The target is hydrogenase-1 operon protein HyaE from Insolitispirillum peregrinum.

Target sequence: MSVHLDRLQTLGATRLNAATVADFLTAPDCLILVPGNPTRVREANDAAVIFPDLVQAVQAATGRSLAVGFLPSEDETEALRAELGVLAYPCVIAWRNGAFAGVVAHLRPWSEYVSETTALFPAVAA

Starting nanobody, numbered sequentially along the chain: QVQLVETGGGLVQPGGSLRLSCTASGFTLSTGVATWYRQAPGKQRELVAVILTRLGPSNYTDSVRGRFTISRDNTKNMVYLQMNSLKPEDTAVYYCNVQAANSWGQGTQVTVSS

Backbone model:
């Protein structure tokens, strides 16, 4: 696991694998980072570095508290990717109330990244 | 083209049991997370249980843990919810969903009353 993913875990993000994902998906609002393999995906490390800021921005914009997880490339299996809806690297995947809510594929310019990810979580009243 | 049908609901006494079934047509369940939900009158739809249909692990909301069991039979393309020790507060319409369906079925009514 990269130093950037280790940092995410220290910040309270859940490391996902076949054994942990079902427990994670019962949370009301889930955001999952899938960075891809950093030796093959150039943006993988950048995605991991900015992910805490993205989470904070989305929580501020929506008023929601997100359950936050990441899927390290060494824990990916074909079955796990298929069940989570992983189609691109890097990506962030939203799950809401036990159902797939959408994906933001690849790194985006910051304002677009925040707005597209925010759109996957309806705002709550302040 | 993808269709979900929930069956197995009914009227049951407190402490009783029911087994709900979810059928998917036009779609194979084995690559999707399957989820049971319920909605009581005047309330928001709430999550009950999830299962990774290919991998097998499952989880439950706290109010049903230990009483309900989600399972699947991939050869029959079905997902089940075994409901034991039913309580009046379990009264609701129950729905299944899977990732690829992107739509809701009609649901099946469960009523727990004396």
């Amino acid at each position: 696991m990269s130093v950037h993913l280790d940092r995410l875990q220290t910040l309270g993000a859940t490391r996902l694998n076949a054994a942990t994902v079902a427990d994670f998906l019962t949370a009301p609002d889930c955001l999952i980072l899938v960075p891809g393999n950093p030796t093959r995906v150039r943006e993988a490390n950048d995605a991991a570095v900015i992910f805490p800021d993205l989470v904070q921005a989305v929580q501020a914009a929506t008023g929601r508290s997100l359950a936050v997880g990441f899927l390290p490339s060494e824990d990916e299996t074909e079955a796990l990717r298929a069940e989570l809806g992983v189609l691109a690297y890097p990506c962030v995947i939203a799950w809401r109330n036990g159902a797939f809510a959408g994906v933001v594929a690849h790194l985006r310019p910051w304002s677009e990244y925040v707005s597209e990810t925010t759109a996957l979580f309806p705002a709550v009243a302040a | 083209q993808v269709q979900l049908v929930e069956t197995g609901g009914g009227l049951v006494q407190p402490g009783g049991s029911l087994r709900l079934s979810c059928t998917a047509s036009g779609f194979t369940l084995s690559t999707g997370v399957a989820t049971w939900y319920r909605q009581a009158p005047g309330k928001q739809r709430e999550l009950v249980a999830v299962i990774l249909t290919r991998l097998g692990p499952s989880n439950y909301t706290d109010s049903v843990r230990g009483r309900f069991t989600i399972s699947r039979d991939n050869t029959k393309n079905m997902v089940y919810l075994q409901m034991n020790s039913l309580k009046p507060e379990d009264t609701a319409v129950y729905y299944c969903n899977v990732q690829a369906a992107n739509s809701w079925g009609q649901g099946t009514q469960v009523t727990v009353s004396s």

The structures are computed, and every statement about binding is a prediction drawn from a modelled interface, not a measurement.

What happens when the nanobody takes V33Y in CDR1 and R54Y in CDR2? Computed binding goes down sharply. V33 originally nestles against the target's L25, E83 and W95, while R54 lies against target A79 and E83 and hydrogen-bonds to E83 through its backbone. With the tyrosines, the model cannot place the nanobody reliably. Crowding is plausible, though either ring could be responsible.

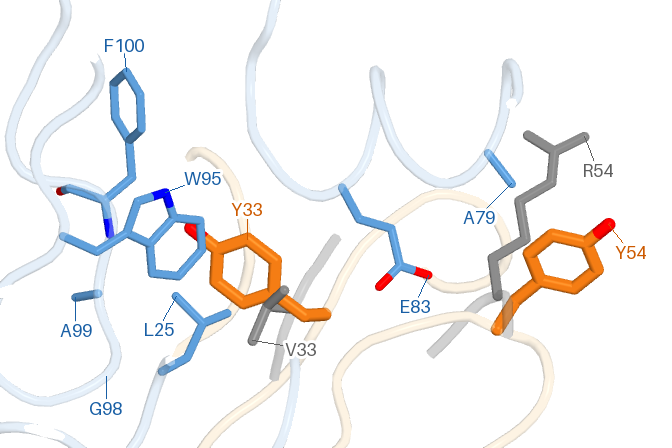
V33Y and R54Y overlaid on the starting pose near target L25, A79, E83 and W95, with old side chains gray, new ones orange and target residues blue. These views use one predicted model apiece and draw its polar contacts as dashes; the discussion ignores those that don't recur across predictions.

How does V33L fare on its own? This mutant is predicted to bind much more weakly, and no dependable pose emerges. Leucine is hydrophobic like valine, but longer and branched farther from the backbone. The space between target L25, E83 and W95 therefore seems to suit a compact side chain.

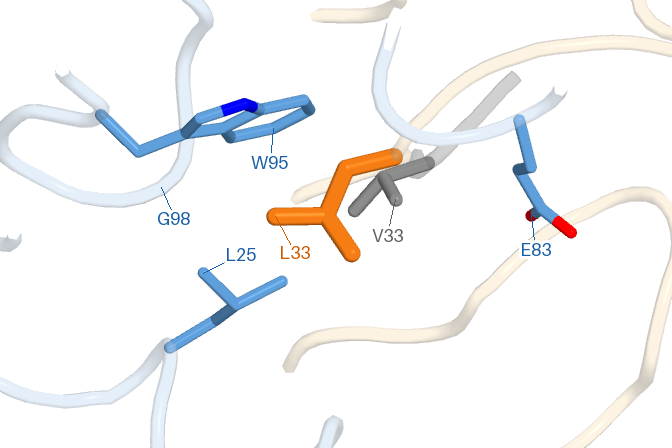
V33L with target L25, E83 and W95.

What does N59H do in CDR2? The nanobody is predicted to bind worse. N59 rests against A22, D23 and T26 on a target helix and forms a hydrogen bond with D23. The histidine mutant's placement is uncertain. Histidine can also donate hydrogen bonds, but its ring may not reproduce the geometry of the smaller amide.

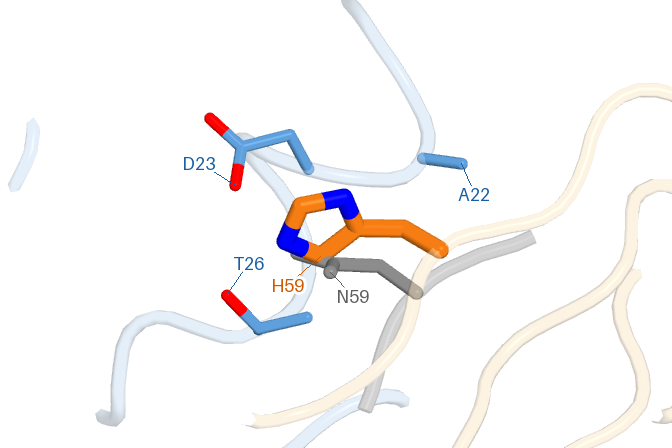
N59H with target A22, D23 and T26.

And T53H, also in CDR2? The modelled interaction gets much weaker. T53 only grazes target E83, yet replacing it leaves no convincing complex. So slight a contact does not explain the result; threonine may help shape the loop.

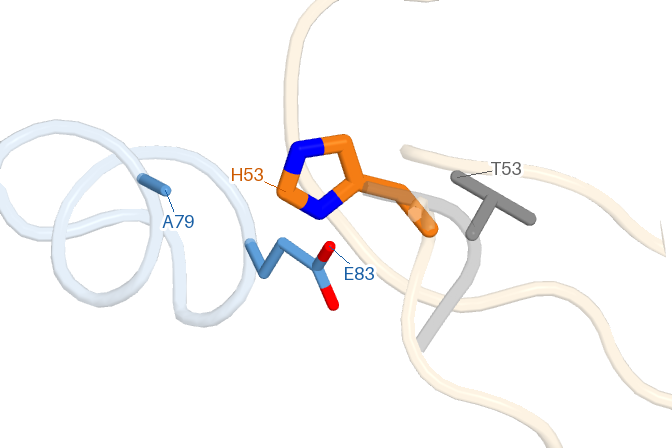
T53H overlaid on the starting pose near target A79 and E83.

What comes of pairing R54Q with L55S in CDR2? Computed binding goes up, and this mutant becomes the current lead. Q54 keeps arginine's packing against target A79 and E83 and its backbone hydrogen bond to E83. S55 gives up leucine's contacts with target A18, A79 and L80, but keeps its own backbone bond to E83 and adds a side-chain bond to it. Elsewhere, the nanobody's Q99 loses contact with target F100. A hydroxyl is a natural partner for glutamate and may explain the gain, although the two substitutions share the credit.

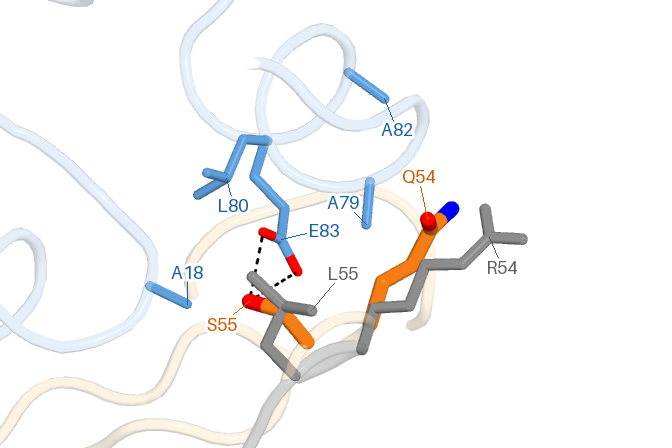
R54Q and L55S with target A18, A79, L80 and E83.

What if the current lead receives G32D in CDR1 along with S55G? It is predicted to bind far worse, with no settled pose. G32 only brushes target E83, and aspartate would bring a negative charge near that acid. Glycine at 55 removes the hydroxyl that bonds to the same glutamate. Either could be costly.

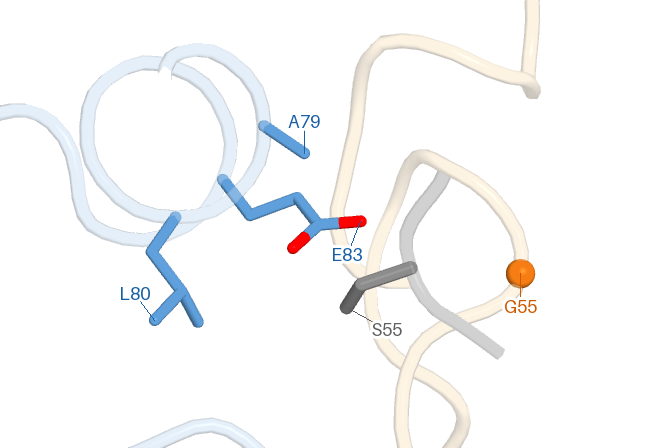
S55G overlaid on the lead's pose near target A79, L80 and E83.

How does CDR3 respond to A100Y? The modelled interaction weakens greatly. The nanobody's A100 hardly reaches the target's F100, whereas tyrosine packs against it. In CDR2, T53 also gains a backbone hydrogen bond to target E83, and P57 meets target A18. These additions do not explain the decline, and they show that extra contacts need not improve a design.

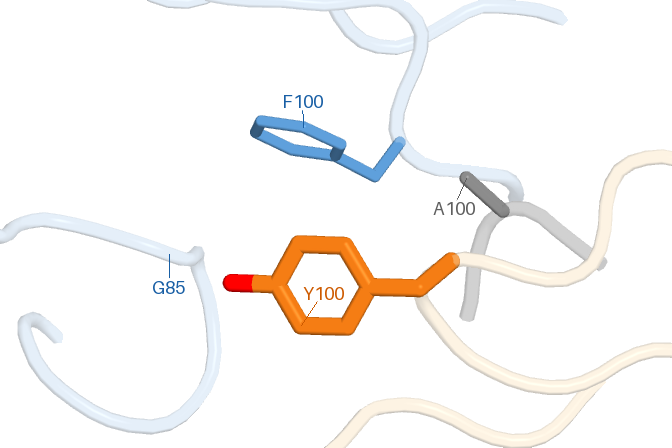
A100Y with target G85 and F100.

What follows from T35E in CDR1 together with L52I in CDR2? Computed binding falls steeply, and the model finds no trustworthy arrangement. T35 had hydrogen-bonded to the backbone of target G98, while L52 had packed against target V21, A22 and E83. Glutamate may be too long or too charged for the first site, and isoleucine may branch awkwardly for the second, but the pair cannot be separated.

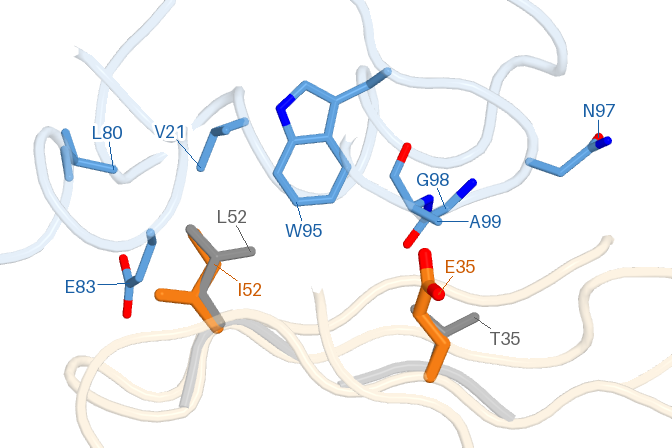
T35E and L52I overlaid on the lead's pose near target V21, E83, W95 and G98.

What about G32L with T53D? The mutant is predicted to bind much more weakly, and its position on the target is unresolved. Both original residues sit at the fringe of target E83. Leucine adds bulk where glycine has no side chain, and aspartate puts like charges near each other, so either crowding or repulsion could contribute.

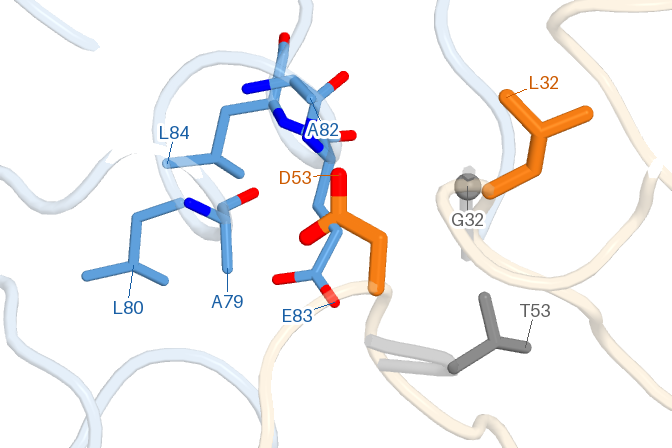
G32L and T53D overlaid on the lead's pose near target A82, E83 and L84.

Suppose L52R is combined with A100Y: what then? The prediction is for far worse binding, without a reliable pose. Arginine brings a long, charged side chain to the hydrophobic spot that leucine fills beside target V21 and A22. However, A100Y is already very unfavorable alone, so this mutant says little about arginine itself.

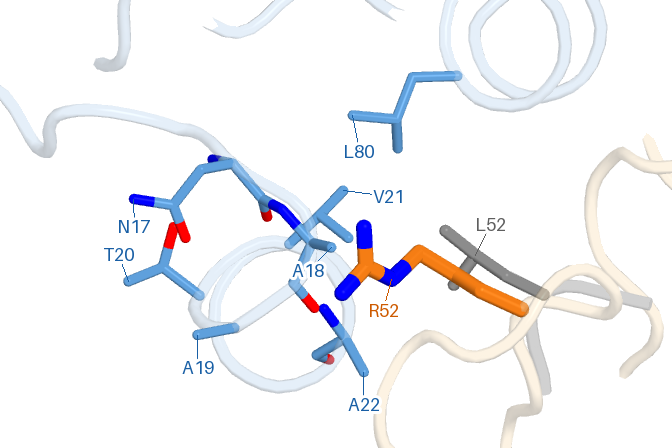
L52R overlaid on the lead's pose near target A18, V21, A22 and L80.

Where do Q54D and S55L take the current lead? Computed binding drops a long way, and no clear docking position remains. Q54 and S55 both hydrogen-bond to target E83; the substitutions set a negative charge beside that glutamate and remove serine's hydroxyl. Leucine at 55 is accommodated in the starting design, which casts suspicion on aspartate or on the combination.

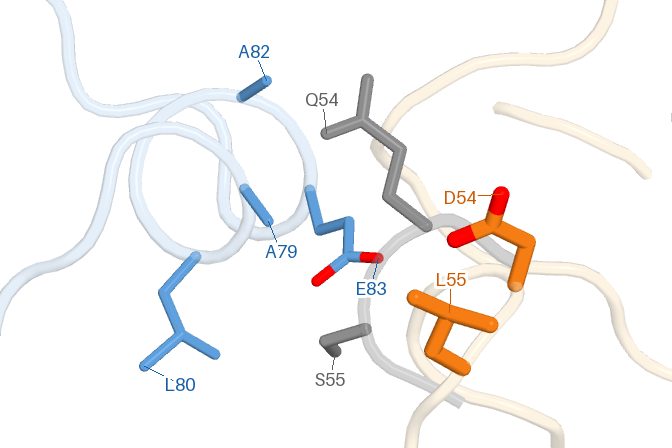
Q54D and S55L overlaid on the lead's pose near target A79, L80 and E83.

What is the effect of T53I plus N59D? The modelled interaction becomes far weaker, and the pose is uncertain. Aspartate has nearly asparagine's shape, but it lacks the amide donor and would be expected to repel target D23, the partner of N59. Isoleucine also replaces the threonine at the edge of target E83, so repulsion is only one possible cause.

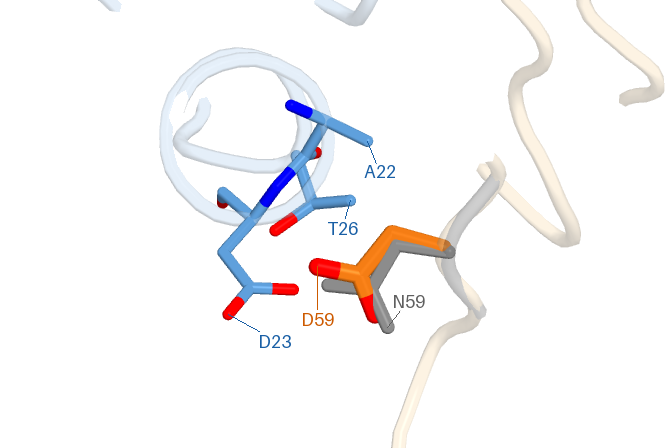
N59D overlaid on the lead's pose near target A22, D23 and T26.

How does L52M compare with the current lead? It is predicted to bind more weakly. Methionine retains leucine's contacts with target V21 and E83, loses A22, and reaches L25 and L84. The nanobody's T53 gains a backbone hydrogen bond to E83, and its P57 settles against target A18 and V21. The site accommodates another hydrophobic residue, but leucine's branched shape may fit better than a flexible chain.

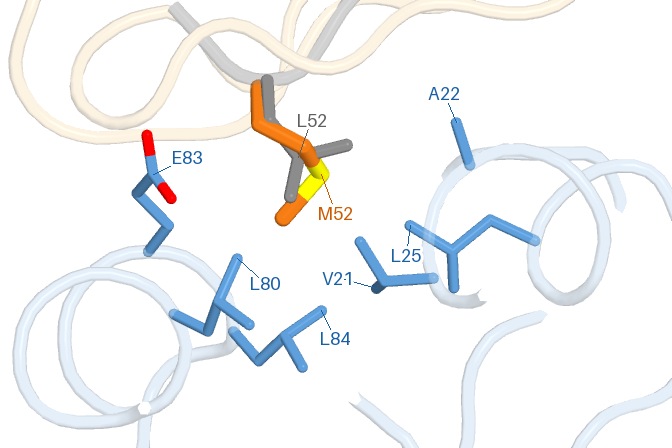
L52M with target V21, A22, L25, E83 and L84.

What happens with the aromatic pair L52F and N59Y? Computed binding goes down heavily, and the model offers no credible placement. L52 and N59 both lie against target A22, so two large rings might crowd that helix. Tyrosine also removes the amide that bonds to target D23. Their separate effects are unknown.

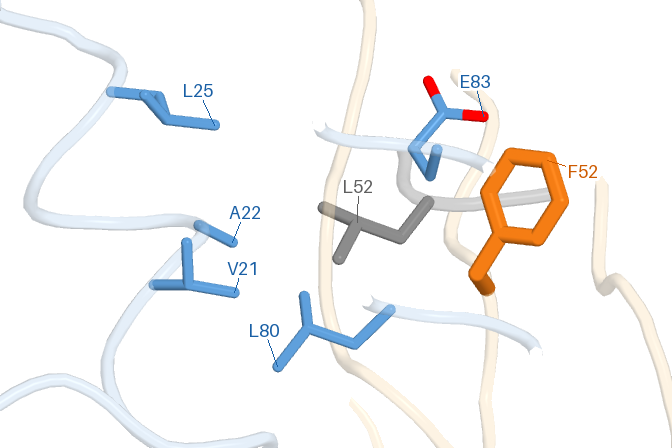
L52F with target V21, A22, L25 and E83.

What does S55A do by itself? The nanobody is predicted to bind much worse and no longer has a well-defined pose. Alanine is serine without the hydroxyl, so this comparison supports a role for the side-chain hydrogen bond to target E83. The starting leucine manages without that bond, perhaps by packing against target A18, A79 and L80. Alanine would offer little of either interaction.

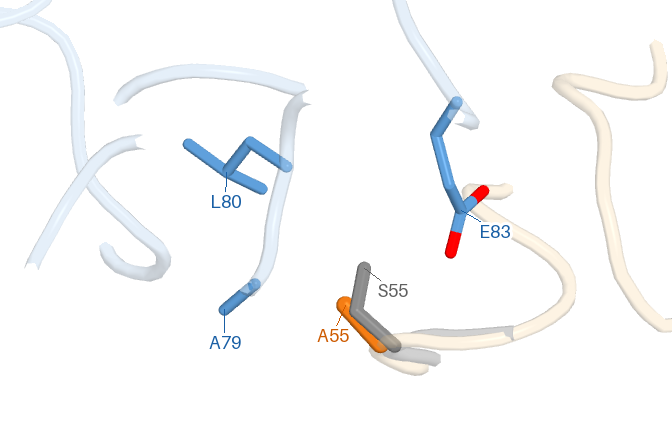
S55A with target A79, L80 and E83.

And if S55K arrives together with N59H? The modelled interaction gets considerably weaker, with no dependable complex. Lysine could in principle pair with target E83, but it is much longer than the serine that bonds there. Histidine again replaces the amide facing target D23, a substitution that is unfavorable in the starting design, so lysine cannot take the blame alone.

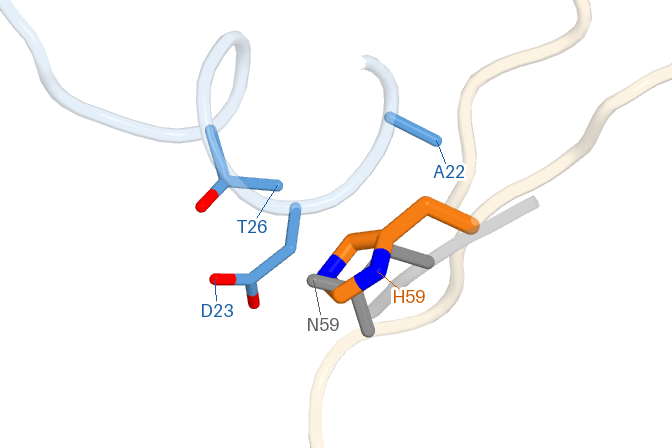
N59H with target A22, D23 and T26.

How does V50Q in CDR2 turn out? Predicted binding is far weaker, and the mutant cannot be positioned with confidence. In the starting design, V50 rests against target A22, on the helix that also carries L25. A polar amide may be poorly satisfied against this largely hydrophobic surface.

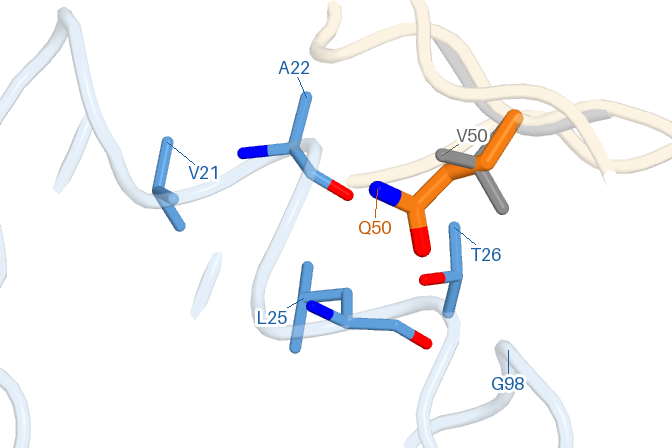
V50Q overlaid on the lead's pose near target A22, L25 and T26.

What does T31L bring to CDR1? The mutant is predicted to bind more tightly and takes over as the current lead. T31 only skims target A82 and E83, and leucine makes no lasting contact with the target. The nanobody's T53 gains a backbone hydrogen bond to E83, but that bond also appears with A100Y and L52M, which both fare worse. The contacts leave the gain unexplained; an indirect effect on the loops is possible.

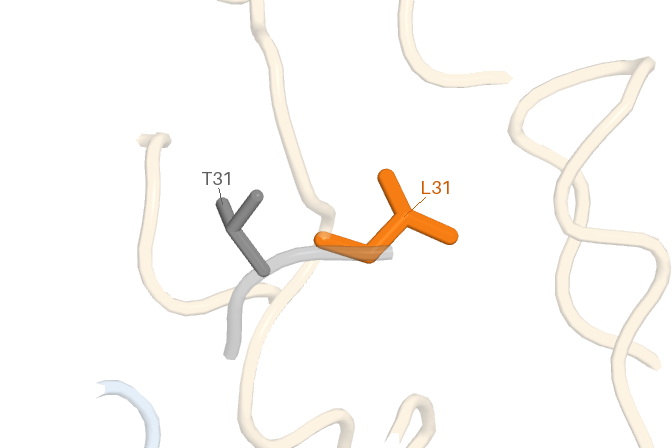
T31L, with no target residue close enough to be drawn.

What results from adding V50I and S58R in CDR2? Computed binding goes up, and both substitutions are kept. In the current lead, V50 makes only glancing contact with target A22 and T26, whereas isoleucine packs against L25. R58, like the serine before it, scarcely touches target A22. The added hydrophobic reach at 50 is an appealing explanation and fits the poor showing of glutamine there, but neither substitution is tested alone.

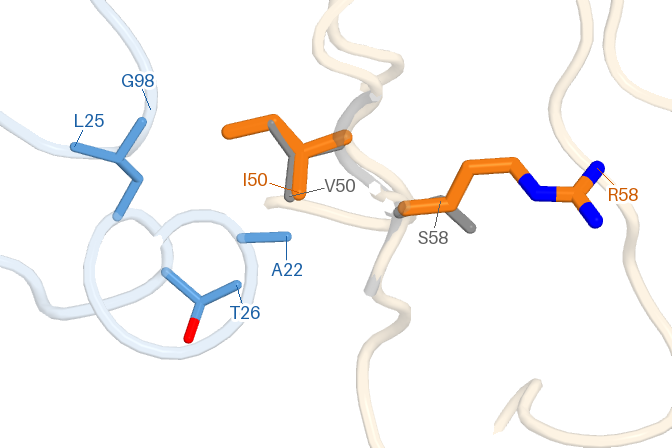
V50I and S58R with target A22, L25 and T26.

This mutant is the best design overall. It carries T31L, V50I, R54Q, L55S and S58R, and it is predicted to bind far better than the starting nanobody, with a confidently modelled interface.

Final sequence: QVQLVETGGGLVQPGGSLRLSCTASGFTLSLGVATWYRQAPGKQRELVAIILTQSGPRNYTDSVRGRFTISRDNTKNMVYLQMNSLKPEDTAVYYCNVQAANSWGQGTQVTVSS

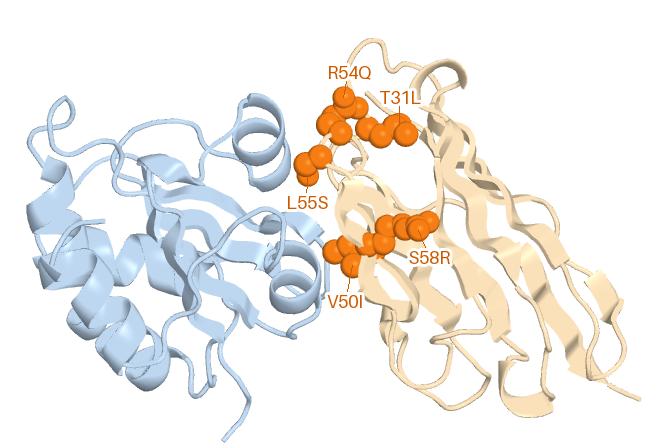
The final complex, with the target pale blue, the nanobody pale orange and side chains that differ from the start shown as orange spheres.

The predictions favor a binder that surrounds the target's E83 with hydrogen bonds. The backbones of the nanobody's T53, Q54 and S55 all engage it, S55 adds its hydroxyl, and Q99 in CDR3 bonds to the glutamate's backbone while packing against target W95. Keeping threonine at 53 and the neutral, polar glutamine and serine pair at 54 and 55 is the best-supported choice.

On the target helix from V21 to T26, the predictions favor closely fitted aliphatic residues beside a small polar one: leucine at 52 against V21 and A22, isoleucine at 50 against L25, and asparagine at 59 bonding to D23. The nanobody's P57 adds packing against target A18 and V21. Compact V33 sits against target E83 and W95, while T35 and the framework residue Y37 meet the target loop at G98 and N97, with Y37 bonding to the N97 backbone.

The models argue against larger side chains at nanobody position 33, histidine at 53 or 59, a polar amide at 50, alanine at 55 and tyrosine at 100. Acidic residues near target E83 or D23 also look unfavorable, although that evidence comes entirely from paired substitutions. Throughout, fit and complementary chemistry appear to matter more than simply touching more of the target.